# Designing a nanobody against a heavy metal transporter

An exposed β-strand beside a helix poses a mixed chemical problem. The strand offers backbone amides and carbonyls that need precisely placed hydrogen-bond partners, while the helix presents nonpolar and polar side chains close together. A binder has to meet both surfaces in one pose and repay the cost of stripping water from them.

The target here is a heavy metal transporter from Actinomycetaceae, possibly just one domain of it, and the binder is a nanobody. Every structure and outcome below is computed, and no binding has been measured.

Target sequence: MALDRTVELYVDGMTCSHCVASVTEELKEVEGVSNVEVILKANKTSLITVHTQTGVDDDALKDAISEAGYTLTEIKRDF

Starting nanobody: QVQLQESGGGLVQPGGSLRLSCAASGTALKHNNVGWYRQAPGKERELVASIYSNDGLAYAESVEGRFTISRDNVKNTLYLQMNSLKPEDTAMYYCRDDYYESWGQGTQVTVSS

Backbone model:
């Protein structure tokens, strides 16, 4: 039975749909990510919800956000 | 040639619901990043929701939990389900295909008592 778990990423610097597209693309390349959902809060800290069944590595998530050009400020997990 | 046709707008009371549709021709929406934008009088056009070619989703903070974007790949149609509408949601709503940088003509949503 696959688990559907979430990781919440708090990310600064995203302002538009193109920014979100880039972040989504980088995150979807991380091993274990099944989907990505973003609440865009321009000029504030945006919330990204990462769905995973197998788990994801915190450092891989951080690297993906940095590669997209933004700053990860907090990670919250339900597992 | 890419054509996007929005429909489903109208006048609705606060707390009501509407479903916007965007029928596309000349492109397959599933291959592109597509989304809904809105523009209220005197304001700049702003993102409402997007669905990306990788199925990732984005929503503006102001619509979180109230609006749902979806795509029907068989009908080549993009949808926006709008629930719990507020007067602040009053705007012209536009469909956009980011790859072709194409916009529809817009559909007006007015939320007023």
């Amino acid at each position: 039975m696959a688990l559907d778990r979430t990781v919440e990423l708090y990310v600064d610097g995203m302002t538009c749909s193109h920014c979100v597209a880039s972040v989504t693309e980088e995150l979807k390349e991380v091993e274990g990510v099944s989907n990505v959902e973003v609440i865009l809060k321009a000029n504030k800290t945006s919330l990204i919800t990462v769905h995973t069944q197998t788990g994801v590595d915190d450092d891989a998530l951080k690297d993906a956000i940095s590669e997209a050009g933004y700053t990860l400020t907090e990670i919250k997990r339900d597992f | 040639q890419v054509q996007l046709q929005e429909s489903g707008g109208g006048l609705v009371q606060p707390g009501g619901s509407l479903r916007l549709s965007c029928a596309a021709s000349g492109t397959a929406l599933k291959h592109n990043n597509v989304g809904w934008y809105r523009q209220a009088p005197g304001k700049e056009r702003e993102l409402v929701a997007s669905i990306y070619s990788n199925d990732g989703l984005a929503y503006a903070e102001s619509v979180e939990g109230r609006f749902t974007i979806s795509r029907d790949n068989v009908k080549n149609t993009l949808y926006l389900q709008m629930n719990s509408l507020k007067p602040e949601d009053t705007a012209m709503y536009y469909c956009r295909d980011d790859y072709y940088e194409s916009w529809g003509q817009g559909t007006q949503v007015t939320v007023s008592s």

Residues are numbered sequentially along each chain, without an antibody numbering scheme. In the starting model, the binder's CDR2 runs along the target's strand, with binder L57 and Y59 making backbone hydrogen bonds to target V36, V38 and L40. Binder S50, Y52 and N54 face the target's helix, which spans the site from S17 to K28.

Each mutant is made from the best design so far, called the parent, and compared with it. Edits carry forward only when the mutant replaces the parent.

## CDR2 across the strand and helix

The binder bearing L57F is predicted to bind far worse than the parent. Binder L57 pairs its backbone with target V36 and V38 and rests its side chain on E37. With phenylalanine there, the complex has no reliable predicted arrangement, so new contacts cannot be read. The backbone groups are still available, which suggests that the rigid ring fits less well than leucine.

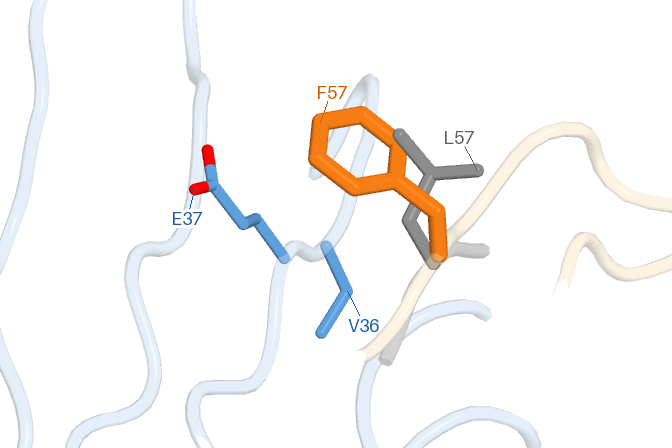
L57F beside target V36 and E37, with the old side chain gray, the new one orange and the target's residues blue. The close-ups each come from a single predicted structure, whose polar contacts are dashed; the description keeps to bonds found in a majority of the models.

Following S50R, the target is expected to be bound much more weakly. The small hydroxyl of binder S50 hydrogen-bonds to target S17, and the mutant's placement is uncertain. Arginine can also donate hydrogen bonds, but it is probably too long for a partner this close.

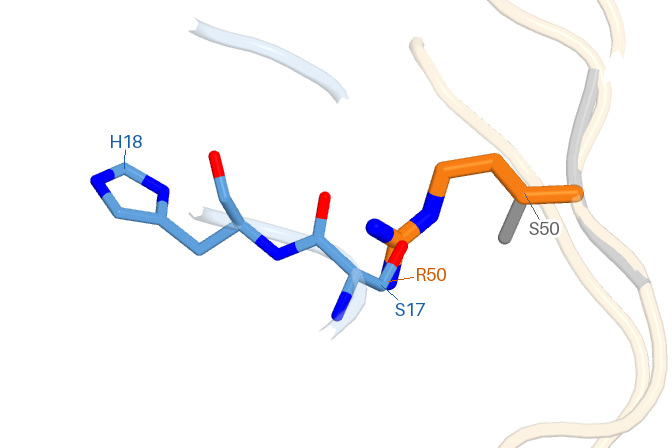
S50R laid onto the parent's pose, with target S17 and H18.

Y52S+N54H in the binder is expected to lower affinity sharply. Binder Y52 hydrogen-bonds to target S17, including its backbone, and covers V20 and A21. Binder N54 lies against target K28 and shares a backbone hydrogen bond with it. The mutant has no dependable pose. Serine gives up the ring's surface and histidine adds bulk, and either could be responsible.

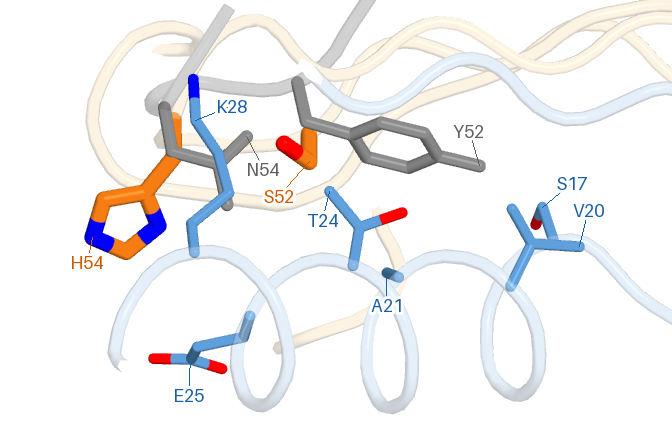
Y52S+N54H with target S17, V20, A21, T24, E25 and K28.

## Around target V20 and I39

For A58V, the prediction is greatly reduced binding. The methyl group of binder A58 touches target V20, on the helix next to the paired strand. Valine seems a natural match for this nonpolar neighbour, yet the mutant cannot be placed with confidence. The contacts do not explain the loss.

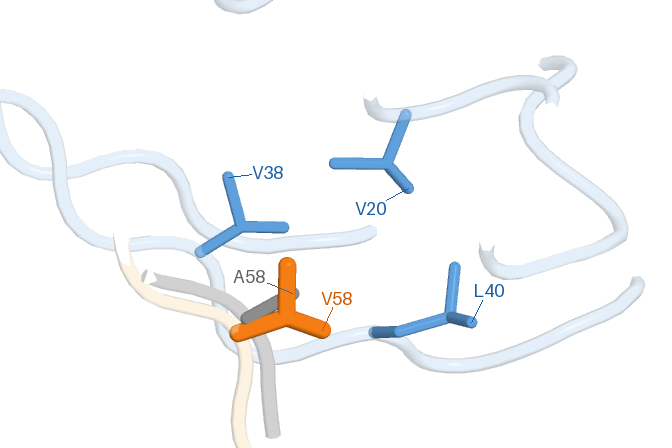
A58V with target V20, V38 and L40.

The binder bearing A58T falls far below the parent in predicted binding, also without a trustworthy pose. Threonine branches like valine but brings a hydroxyl toward target V20. As both fail in this parent, branching may be awkward among the present neighbours, and polarity alone cannot be the explanation.

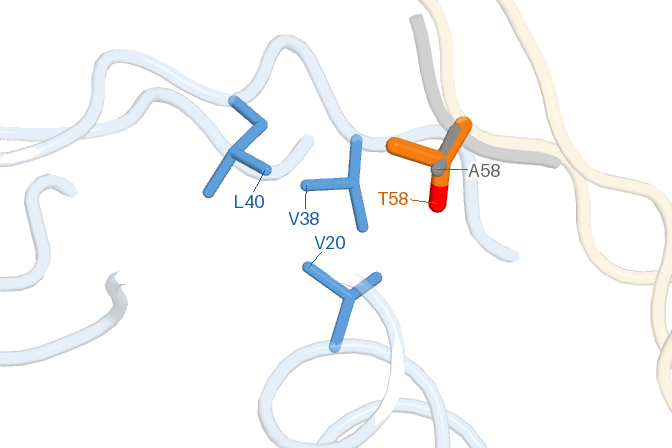
A58T with target V20, V38 and L40.

Following S50L+A58Y, the modelled hold on the target is much weaker. Leucine cannot make the hydrogen bond from binder S50 to target S17, and tyrosine puts a large ring where a methyl meets target V20. Lost bonding and crowding are both plausible, but the pose is too uncertain to tell.

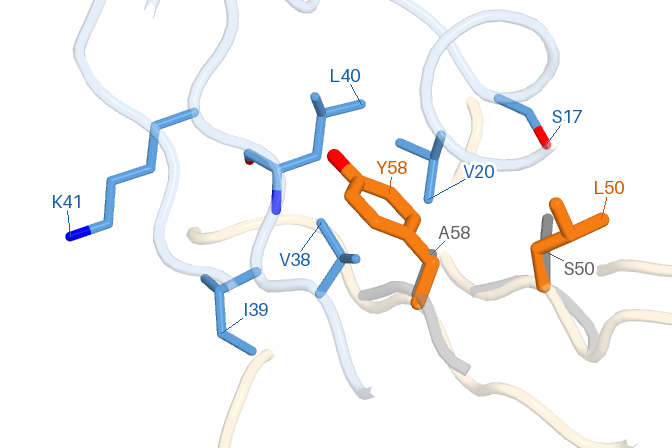
S50L+A58Y laid onto the parent's pose, with target S17, V20, V38, I39, L40 and K41.

Y59I is expected to cost a great deal of affinity. Binder Y59 pairs its backbone with target V38 and L40 while its side chain lies against I39. Isoleucine is hydrophobic and generally suits strands, yet no convincing complex emerges. A flat ring may cover target I39 better than a branched chain does.

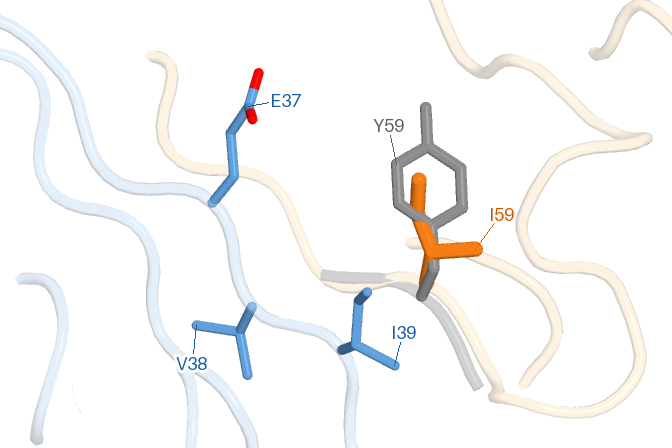
Y59I with target E37, V38 and I39.

## The loops facing the helix

N33Y draws a prediction of much poorer binding. Binder N33, in CDR1, only grazes target A21, and the tyrosine mutant has no settled pose. So slight a contact does not explain the result, though a large ring might disturb the neighbouring loops.

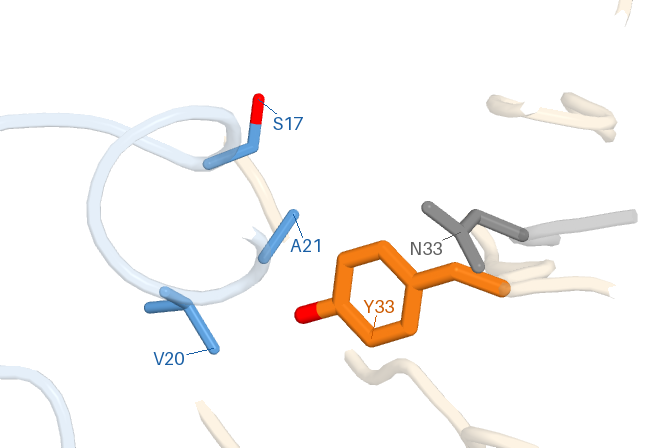
N33Y with target S17, V20 and A21.

The binder bearing Y52F+G56L is predicted to underperform the parent by a wide margin. Phenylalanine keeps the ring of binder Y52 but lacks the hydroxyl for bonding to target S17. Leucine replaces binder G56, which brushes target T24, N35 and V36 just where the strand pairing begins. Glycine allows tight approaches and unusual backbone angles, so its loss could matter. With both edits made together and no reliable pose, neither can be blamed individually.

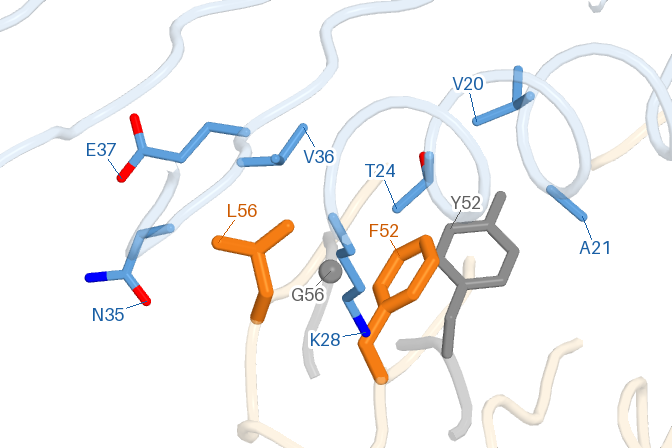
Y52F+G56L with target V20, A21, T24, K28, N35, V36 and E37.

Following N54V, predicted binding drops steeply, and the binder's position becomes unclear. Binder N54 meets target K28 on a polar stretch of helix that includes T24 and E25. Valine has no side-chain hydrogen-bonding groups, and its branching may suit the CDR2 turn less well than asparagine does.

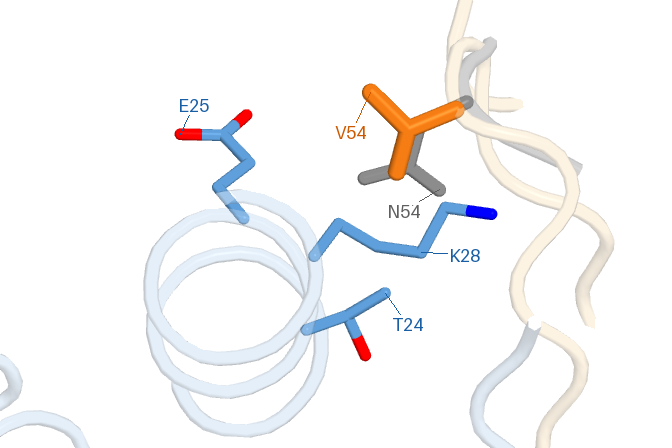
N54V with target T24, E25 and K28.

Y52N+D98T is expected to weaken affinity severely. Asparagine is polar but cannot reproduce the cover that binder Y52 gives target V20 and A21. Binder D98, in CDR3, makes only a glancing contact with target S17. The mutant lacks a credible pose. Both mutants that remove the ring at 52 fare badly, which hints that it matters, although each carries a second edit.

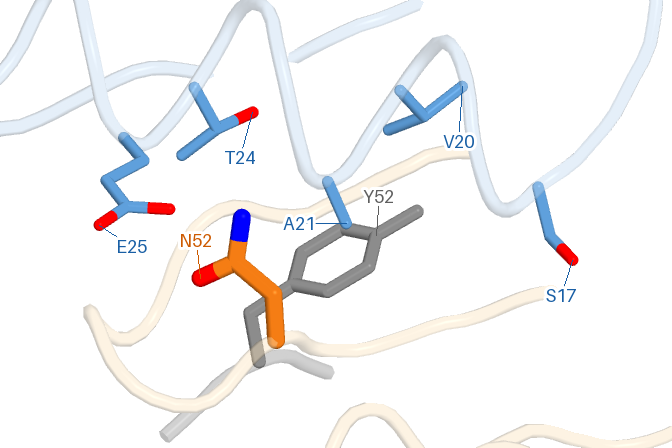
The Y52N edit with target S17, V20, A21, T24 and E25.

## The paired strand and the surface beside it

For A58K+Y59A, the computed result is far weaker binding, with no dependable placement. Lysine brings a long, charged chain to binder position 58, beside nonpolar target V20. Alanine at 59 removes most of the side chain that covers target I39. Either change could undermine the strand pairing.

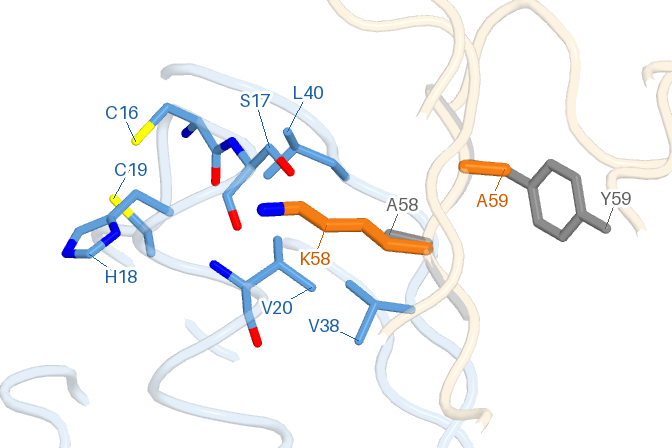
A58K+Y59A laid onto the parent's pose, with target C16, S17, H18, C19, V20, V38 and L40.

The binder bearing Y59L is predicted to bind much less well than the parent. This mutant does have a readable interface: binder L59 keeps the backbone hydrogen bonds to target V38 and L40, but the side-chain contact with I39 is gone. Together with Y59I, this suggests that backbone pairing is not enough and that an aromatic ring supplies packing these aliphatic chains cannot.

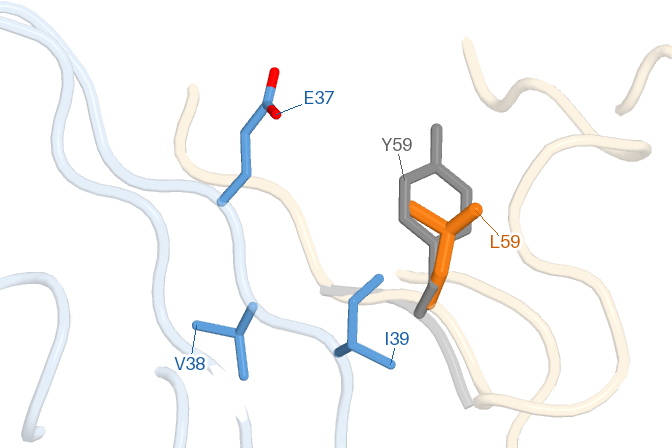
Y59L with target E37, V38 and I39.

Following L57E, the target is expected to be held far more weakly, and the pose is again uncertain. Binder L57 lies against target E37, so glutamate would bring like charges together next to the backbone bonds with V36 and V38. Repulsion is plausible, but uncharged phenylalanine also fails here, so leucine's shape probably counts as well.

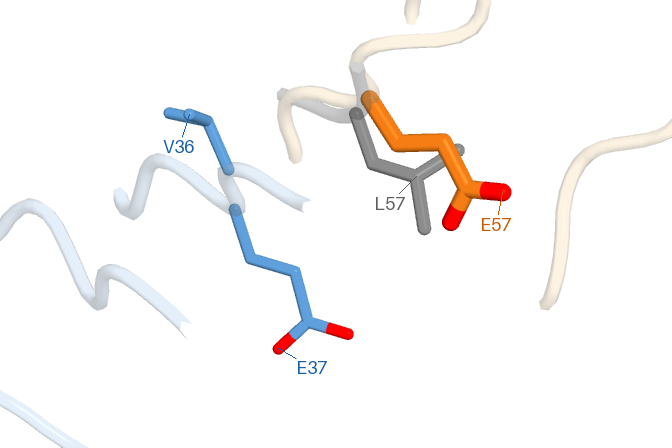
L57E with target V36 and E37.

Y52F+A58V is expected to raise affinity, and this mutant becomes the parent. Binder F52 gives up the hydrogen bonds to target S17, stays against V20 and A21, and now reaches T24. Binder V58 keeps the contact with target V20 and adds V38, linking helix and strand.

A58V fails alone, and Y52F fails alongside G56L, so the effect of valine evidently depends on its surroundings. One possibility is that releasing the bonds to S17 lets the binder settle in a way that accommodates it. Y52F is never tested alone, so its own contribution is unknown.

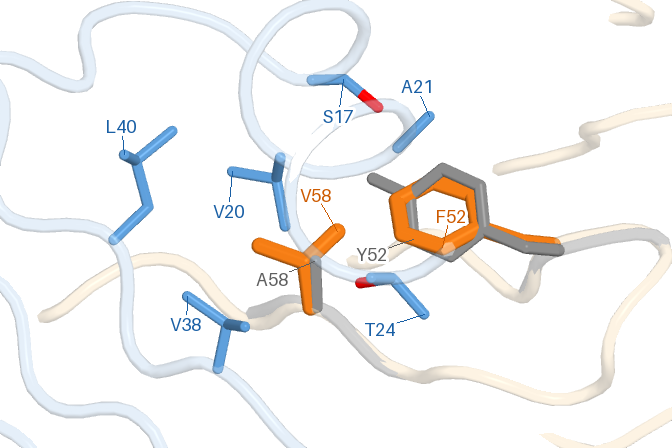
Y52F+A58V with target S17, V20, A21, T24, V38 and L40.

For Y59F, made on this new parent, the prediction is stronger binding, and the edit is kept. In the parent, binder Y59 touches target E37 as well as I39. F59 loses the E37 contact but retains I39 and the backbone bonds to V38 and L40. Elsewhere, binder N54 gains a hydrogen bond to target T24. The ring appears to be the useful part of tyrosine here, and dropping the hydroxyl may allow a small shift that improves the fit at the helix.

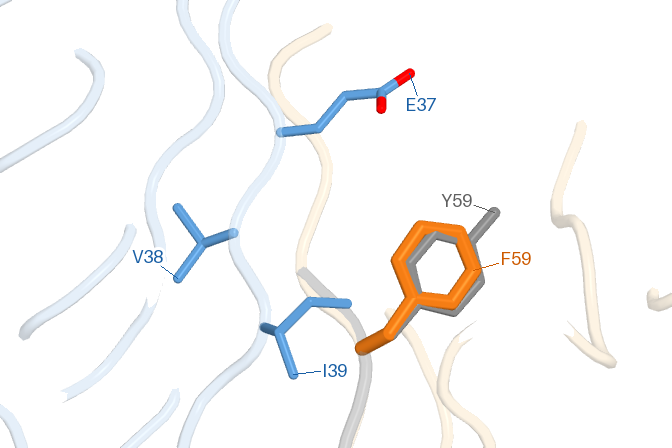
Y59F with target E37, V38 and I39.

## What this target wants from a binder

The best design carries Y52F+A58V+Y59F. Its modelled interface is confident, and it is predicted to bind far better than the starting nanobody.

Final nanobody: QVQLQESGGGLVQPGGSLRLSCAASGTALKHNNVGWYRQAPGKERELVASIFSNDGLVFAESVEGRFTISRDNVKNTLYLQMNSLKPEDTAMYYCRDDYYESWGQGTQVTVSS

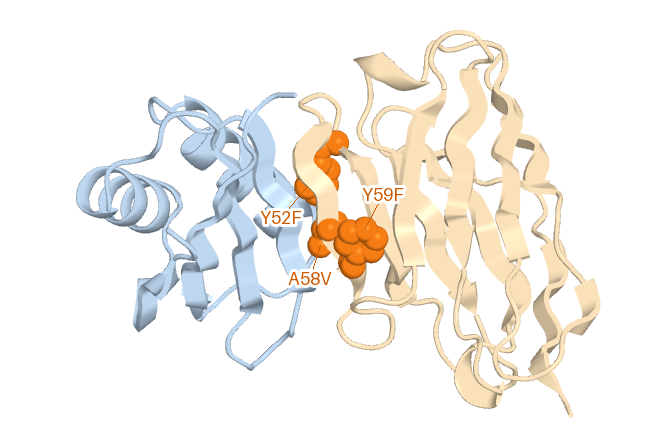
The final complex, with the target pale blue, the binder pale orange and the side chains that differ from the start as orange spheres.

The predictions favor a binder that extends the target's sheet, with the backbones of binder positions 55, 57, 59 and 61 bonding to target N35, V36, V38 and L40. Along this strand they favor leucine at 57 against target E37 and an aromatic ring at 59 against I39, with phenylalanine the best of those tried. Binder L47 on target S17, E64 on I39, and E61 beside K41 with its salt bridge to K44 appear in both the starting and final models, but are never varied.

On the helix side, the predictions favor phenylalanine at binder position 52, covering target V20, A21 and T24, together with valine at 58, reaching V20 and V38. Asparagine at 54 suits the polar surface at target T24 and K28. Serine at 50 and glycine at 56 are best left small, though the evidence at 56 comes only from a double edit.

The predictions argue against aliphatic replacements at 59, phenylalanine or glutamate at 57, valine at 54, arginine at 50 and tyrosine at 33. Removing the ring at 52, or putting a large or charged residue at 58, also looks unpromising, though these changes appear only in double edits. Finally, valine and threonine at 58 both fare badly while 52 is tyrosine, so those two positions should be chosen together.